Q: The target is a phosphatidylethanolamine-binding protein from Bemisia tabaci: MGTHFLTALPSILNFRHLCIILVVLNQIFSTLSHTGDDILQFKLQTSNIVPLIIPIMPQHELSIVYKHTTVKCGNKINGYEMMEAPVEVTWPAKDDFYYTLFMIGPDSRVREQPIDRNWLHWLVTNIKGNDVGNGDEIAEYCGSLAGYEIGLHRLIYVAFENPSGKKVKLDLKRIDEEAPYEKRTKFDLLNFTKQYGMHKPVAANFAVLDLEFRLPGQ

The starting binder is a nanobody: QVQLQESGGGLVQSGGSLRLSCAASRNIFPGGSSGWYRQAPGNQRELVASISSFGLKYYVDSVKGRFTISRDIAENTVYLQMNSLNPEDTAVYYCKGKEHEGLILNTYWGKGTQVTVSS

The predicted pose of the binder on its target:
């Protein structure tokens, strides 16, 4: 008698509450399953990139495709894979807006004591829309390993919206690929973007350089 | 071994145009950046324009809007279209090419071509 009464009462309430819970969970699941950007944002946070290196969580994945690999939210790459510039760089850009693209290594020389943070690998400003090829390359892409000791090093790619979506004039001399090592050390992304009013990182990605040994002259 | 050969230099009147060409002995331009430098007598060699393997272009302020760098990947050639020339553009123009060999960056220079702009 008591077990049947208790079972029947919870069963009635459980059925109506279960239906409501299933409807709410379906709504929540549908909302949460819309983008791969949730995985990117989780990995940017857990890899200590946002907010420590990129000040605000970007909404979108920055697509970075190299000749022999693709950047995939923290995948390991080697020096040969990054030596040449990417063959494709894209993000959800507004056609009439201008953007600035950065590639940095915050773990120069080593992650545990990053005395040369950040090592500036690439800087392209005044990119109109999603066409990186129309921008101004201020720091020429450099895939050199000179900034790193043996170990694991984050490589961060981020596109910022220019202030009001317009062109900016950067007070930074051109850095060629073969420029002296010191020209690319200690790049302060947070201060640089603040100085030029770049408050909105719109897209990012990262890889992990896995440097297992050093070739002569590297 | 890569050899770069410039052509298209010469004498031109102020306001005129020239088109420089740089042919590479093998196809290096997809795998590295290339560019044009110039050197006037008594001066250091200076960057004029560059084009990256991605196709990104860079120009020094003194030539911006007047010069256009381009390349033809299929012909192993880089070009510099020079418009609205003035006497300050008079120099020997050098082609520069770069090629990655594993983790090593190799840099190549042409022998240069003279551009003379008369007033």
């Amino acid at each position: 008698m008591g077990t049947h009464f208790l079972t029947a009462l919870p069963s009635i309430l459980n059925f109506r509450h279960l239906c409501i819970i299933l409807v709410v969970l379906n709504q929540i699941f549908s909302t949460l399953s819309h983008t791969g950007d949730d995985i990117l944002q989780f990995k940017l946070q857990t890899s200590n990139i946002v907010p420590l290196i990129i000040p605000i969580m970007p909404q979108h994945e920055l697509s970075i495709v190299y000749k022999h690999t693709t950047v995939k939210c923290g995948n390991k790459i080697n020096g040969y894979e990054m030596m040449e510039a990417p063959v494709e760089v894209t993000w959800p850009a507004k056609d009439d807006f201008y953007y600035t693209l950065f590639m940095i290594g915050p773990d120069s020389r080593v992650r545990e004591q990053p005395i040369d943070r950040n090592w500036l690998h690439w800087l392209v400003t005044n990119i109109k829309g999603n066409d990186v090829g129309n921008g101004d390359e201020i720091a020429e892409y450099c895939g050199s390993l000179a900034g790193y000791e043996i170990g694991l090093h984050r490589l961060i790619y981020v596109a910022f919206e220019n202030p009001s979506g317009k062109k900016v004039k950067l007070d930074l001399k051109r850095i060629d690929e073969e420029a002296p090592y010191e020209k690319r050390t200690k790049f302060d992304l947070l201060n640089f973007t603040k100085q030029y009013g770049m408050h909105k990182p719109v897209a990012a990605n990262f890889a992990v350089l896995d440097l297992e040994f050093r070739l002569p002259g590297q | 071994q890569v050899q770069l050969q410039e052509s298209g230099g010469g004498l031109v009147q102020s306001g005129g145009s020239l088109r420089l060409s740089c042919a590479a002995s093998r196809n290096i331009f997809p795998g590295g950046s290339s560019g044009w430098y110039r050197q006037a007598p008594g001066n250091q060699r200076e960057l004029v324009a560059s084009i990256s393997s991605f196709g990104l272009k860079y120009y020094v302020d003194s030539v911006k809007g007047r010069f256009t760098i381009s390349r033809d990947i299929a012909e192993n050639t880089v070009y510099l279209q020079m418009n609205s020339l003035n006497p300050e553009d008079t120099a020997v123009y050098y082609c520069k090419g770069k090629e990655h060999e594993g983790l090593i960056l190799n840099t190549y220079w042409g022998k240069g071509t003279q551009v003379t702009v008369s007033s």

How does it sit?

A: In CDR2, binder F54 and L56 cover a largely nonpolar patch around target V87, V124 and V132, while binder S50 and Y58 meet target R174. In CDR3, binder K96 and K98 form salt bridges within the target's acidic cluster of E140, E177 and E178, and binder L103 lies against target Y80 and M83. Numbering is sequential along each chain, not an antibody scheme. The structures are models, so every effect on binding is a prediction, not a measurement.

Q: What do the binder changes H100N and L105Y do?

A: This mutant is predicted to bind far worse. In the parent sequence, H100 touches target M83 and E84 and hydrogen-bonds to target E177, which binder L105 also contacts. The mutant cannot be placed reliably, so its contacts are unknown.

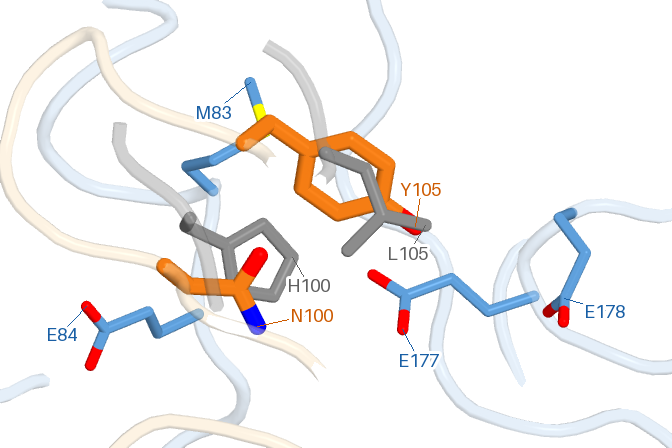
H100N and L105Y overlaid on the parent pose, with old side chains gray, new ones orange, and target M83, E84, E177 and E178 blue. Only one of the repeated predictions is pictured each time, with dashes for its possible hydrogen bonds; the text follows the consensus of the predictions, so the two can differ.

Q: What about K98E with L105N?

A: Predicted binding is far worse. No dependable pose emerges, but K98E puts a negative charge where lysine pairs with the target's glutamates, so repulsion is plausible. L105N may also contribute.

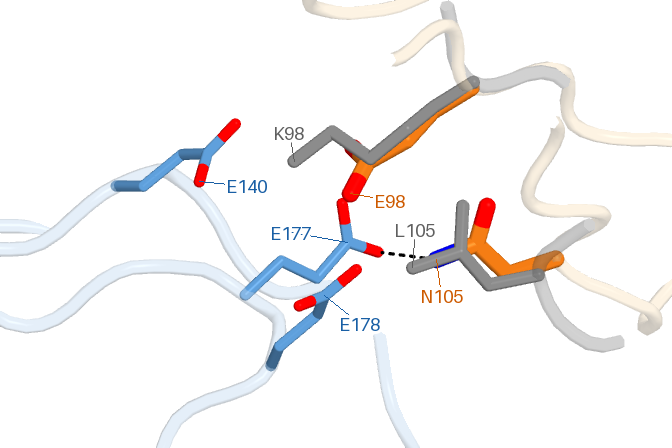
K98E and L105N beside target E140, E177 and E178.

Q: And G31N, F54K, L56I and L105H together?

A: They are also predicted to bind far worse, with no trustworthy placement. A lysine would probably fit poorly where binder F54 meets the target's valines, though the other changes could share the blame.

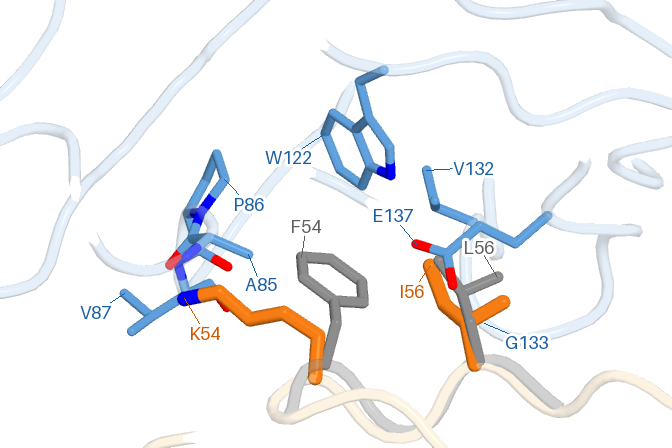
L56I and F54K overlaid on the parent pose, near target V87, W122 and V132.

Q: How do F54L and L103M fare?

A: This mutant is predicted to bind better and becomes the parent sequence. The smaller L54 keeps target V87 and exchanges P86, V89 and V132 for W122. The flexible M103 retains most of leucine's contacts, including target Y80 and M83. Binder K57 gains a backbone hydrogen bond with target E137, and binder Y58 reaches target I138. CDR2 may settle more comfortably, but neither change is tested alone.

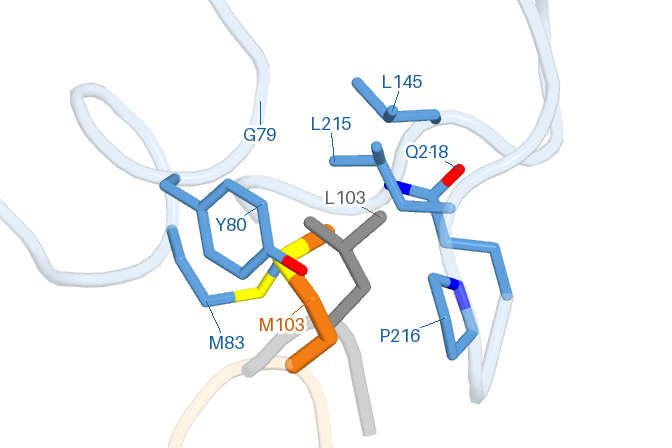
L103M among target G79, Y80, M83, L145 and L215.

Q: What happens with S53V and L54Y?

A: The pair is predicted to bind worse. Binder position 53 makes no lasting contact either way. Y54 hydrogen-bonds to the backbone of target A85, P86 and V87, but binder positions 54 and 56 both lose target W122, and binder K57 loses its backbone bond. Tyrosine may draw the loop out of position.

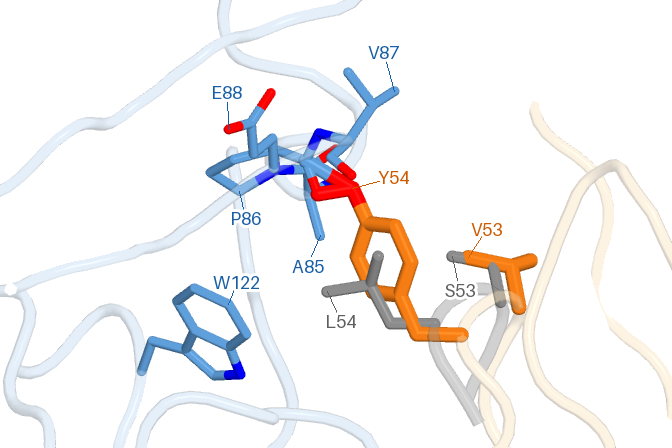
L54Y and S53V near target A85, P86, V87 and W122.

Q: What of L56W, Y58D, K98R and T107I?

A: Binding is predicted to be far worse, and the pose is uncertain. Tryptophan may crowd the site binder L56 occupies around target V132, and Y58D removes a ring from target I138 and R174, but no single cause can be isolated.

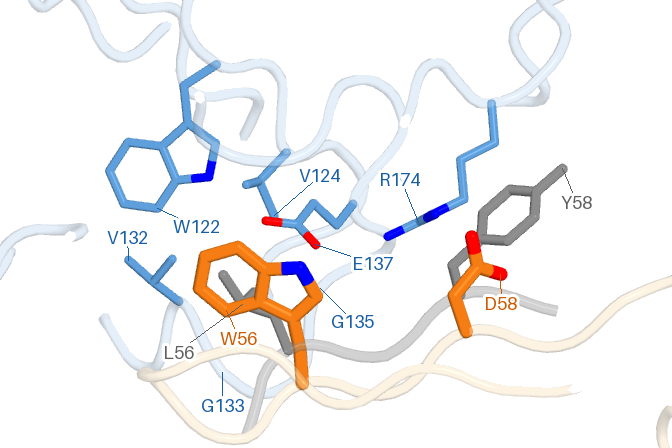
L56W and Y58D with target W122, V132, E137 and R174.

Q: Suppose L56W comes with Y58W, K96H and M103K?

A: That mutant is predicted to bind far worse too. Despite its size, W56 keeps only target W122 and V132. W58 loses target I138, H96 gives up the salt bridge to target E178, and K103 loses target G79 and L215. The penalty may therefore be spread across the interface.

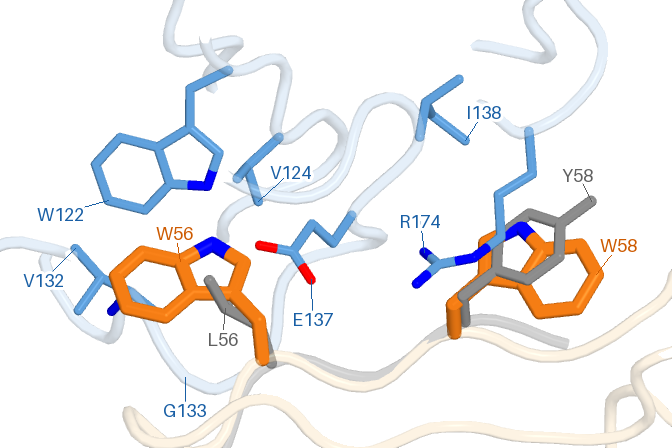
L56W and Y58W with target W122, V132, I138 and R174.

Q: How about S50G, L56D, G102D and L105S?

A: The prediction is far worse binding, without a reliable pose. S50G removes the hydroxyl that bonds to target R174, and the new aspartates bring negative charge toward an already acidic surface, which is probably unfavorable.

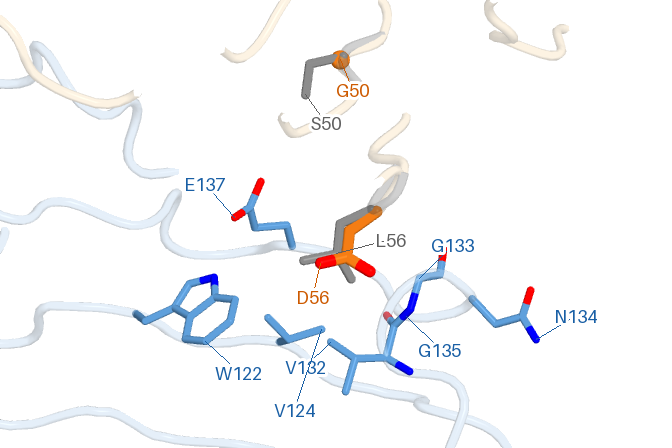
L56D and S50G overlaid on the parent pose, with target V132, G133, G135 and E137.

Q: What does H100N do alongside T107Y?

A: Together they are predicted to bind far worse. N100 moves its hydrogen bond from target E177 to E84, while the previously unengaged position 107 now bonds to target E177 and rests on E178. Elsewhere, binder Y37, K57 and Y58 lose contacts with target D176, E137 and I138, respectively. The bulky tyrosine may shift the whole binder.

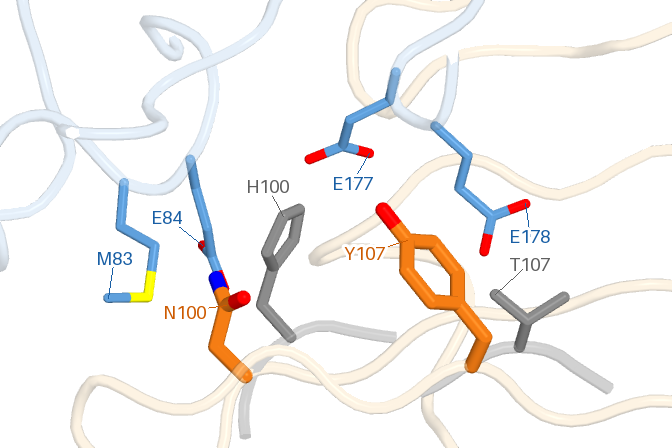
H100N and T107Y beside target M83, E84, E177 and E178.

Q: And G32H with L56N?

A: This pair is predicted to bind better, and both changes enter the parent sequence. Where glycine has no stable contact, H32 rests against target E177 and hydrogen-bonds to it. N56 trades much of leucine's nonpolar contact for hydrogen bonds to the backbone of target V132, G133 and G135, a natural partner for a short amide. Together these gains apparently outweigh the same binder Y37, K57 and Y58 losses seen in the previous mutant.

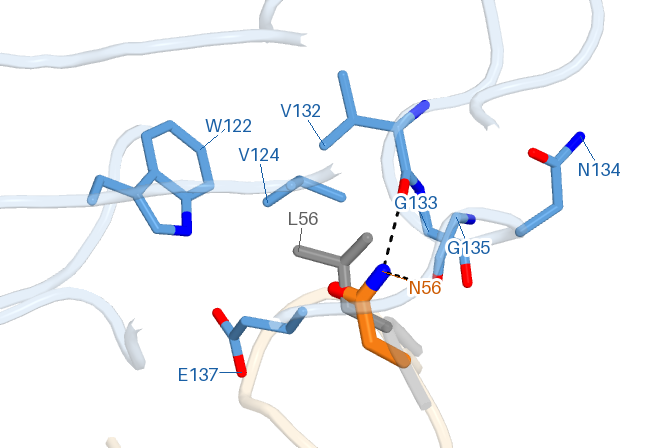
L56N beside target V132, G133, G135 and E137.

Q: What follows from H32W, S50D, K98S and I104L?

A: Far worse binding is predicted, and the mutant has no convincing placement. It replaces the histidine bonded to target E177 and the lysine paired with the acidic cluster, either of which could matter. S50D also alters a partner of target R174.

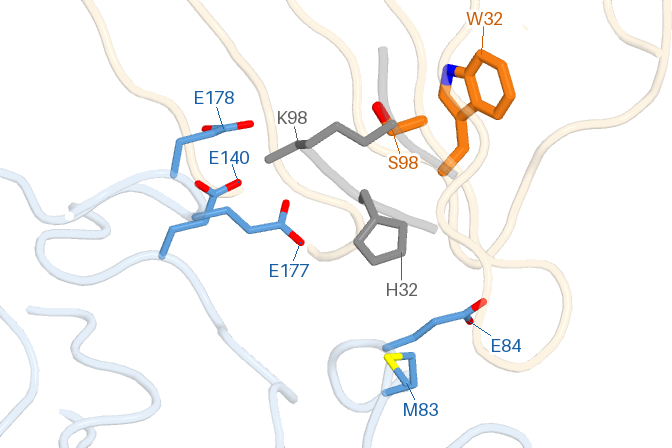
K98S and H32W near target E84, E140, E177 and E178.

Q: What about S50T, L54A, G55L and L105G?

A: This mutant is predicted to bind far worse. A54 loses target V87 and V132 and only grazes W122, probably because alanine is too short. T50 loses the bond to target R174, G105 leaves target E177, and L55 adds little. Binder K98 also loses its salt bridges to target E140 and E178.

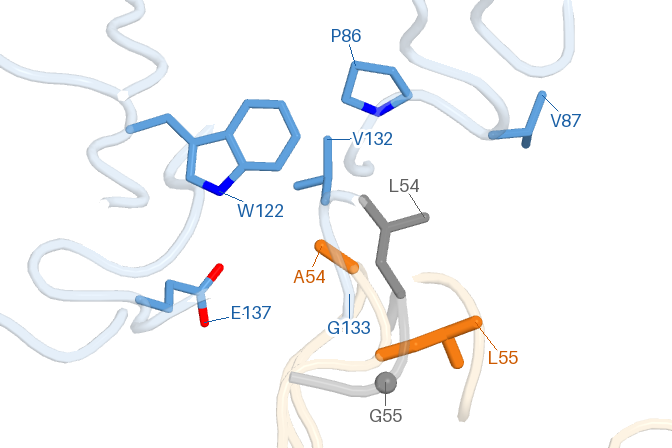
L54A and G55L near target V87, W122, V132 and G133.

Q: How do S50I, N56S, Y58K and K96S compare?

A: They are predicted to bind far worse than the parent sequence. S56 preserves most of the bonds to the target backbone but loses its packing. I50 cannot replace serine's hydrogen bond to target R174, K58 puts a positive charge beside that arginine, and S96 forfeits the salt bridge to target E178. Poorer charge matching is a likely contributor.

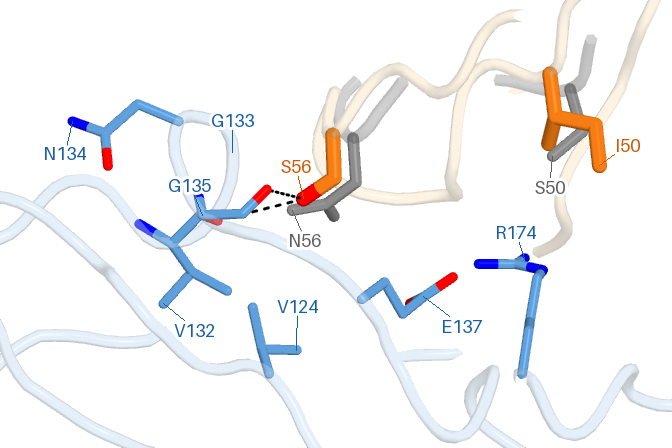
N56S and S50I with target V132, G133, G135 and R174.

Q: And Y58D with K98M?

A: Predicted binding is again far worse. D58 gains a salt bridge to target R174, but binder S50 loses its bond there. M98 still lies against target E177 and E178 without pairing with their charges, which suggests that lysine offers more than a long side chain.

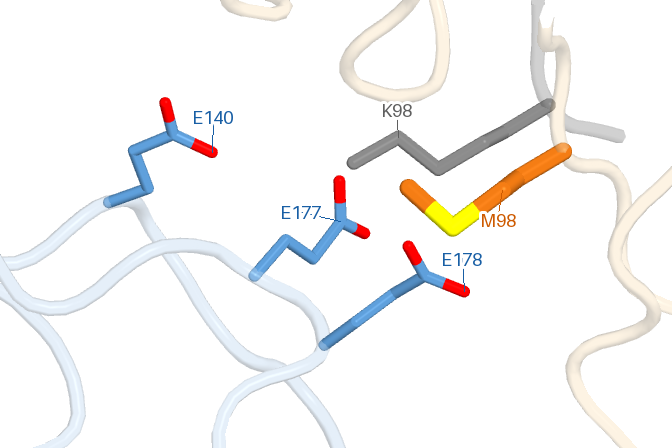
K98M beside target E140, E177 and E178.

Q: What do I104L and T107H do?

A: The mutant is predicted to bind about the same, so the parent sequence stays. Binder position 104 loses only a faint contact with target G217. H107 gains a hydrogen bond and packing with target E178, and the contacts do not explain why that brings no benefit.

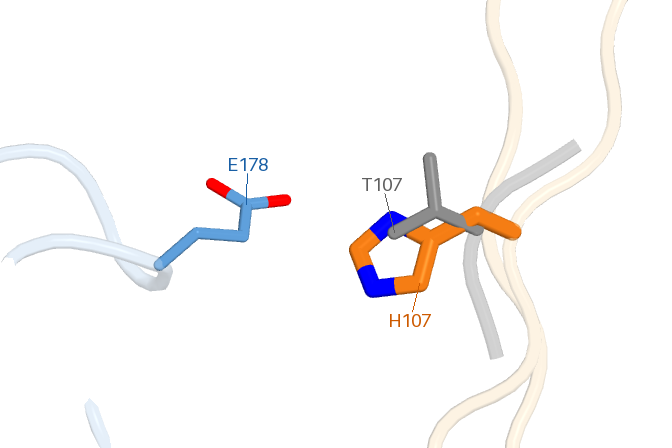
T107H beside target E178.

Q: What about S33T, S52A, H100N and T107P?

A: This combination is predicted to bind better and becomes the parent sequence. T33 rests against target E140 instead of hydrogen-bonding to it. N100 keeps target M83, while A52 and P107 only brush target E137 and E178, as their predecessors do. Binder H32 gains target E84, but binder K98 loses its salt bridge to target E140. These contacts offer no clear reason for the improvement.

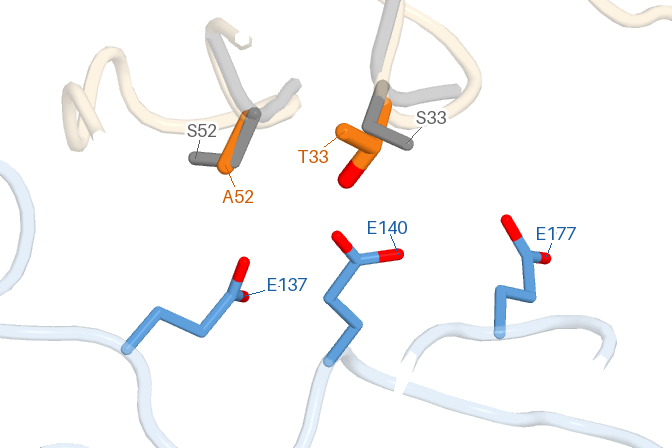
S33T and S52A near target E137, E140 and E177.

Q: And L54Y with N56Q?

A: That pair is predicted to bind far worse. Y54 bonds to the backbone of target P86 and E88 but leaves V87. Q56 keeps the bond to target V132 while losing those to G133 and G135, so the longer amide may fit this backbone poorly.

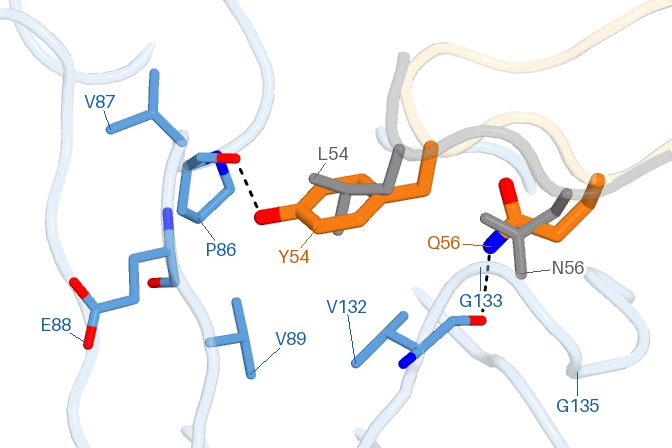
L54Y and N56Q near target P86, V87, V132, G133 and G135.

Q: Which design comes out best overall?

A: The one carrying G32H, S33T, S52A, F54L, L56N, H100N, L103M and T107P. It is predicted to bind far better than the start, with a confidently modeled interface.

Its sequence is: QVQLQESGGGLVQSGGSLRLSCAASRNIFPGHTSGWYRQAPGNQRELVASIASLGNKYYVDSVKGRFTISRDIAENTVYLQMNSLNPEDTAVYYCKGKENEGMILNPYWGKGTQVTVSS

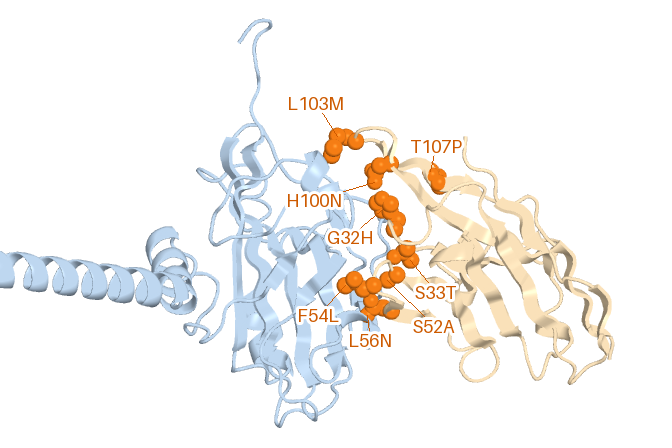
The final complex, with the target pale blue, the binder pale orange and side chains that differ from the start as orange spheres.

Q: What does this target want from a binder?

A: The predictions favor lysines at binder positions 96 and 98 and histidine at 32, facing target E177 and E178. In CDR2, they favor leucine at 54 against target V87, W122 and V132, a short amide at 56 for the nearby target backbone, and tyrosine at 58 against target R174. Nonpolar binder M103 covers target G79, Y80 and L145, while binder L105 rests on target E177.

They disfavor mutants that replace either lysine, binder S50, Y58 or L105, or that put tyrosine, alanine or lysine at 54, or tryptophan or aspartate at 56. Because the changes come in groups, each preference is an inference. Extra hydrogen bonds alone are a poor guide, since several mutants gain them while losing contacts elsewhere and are predicted to bind worse.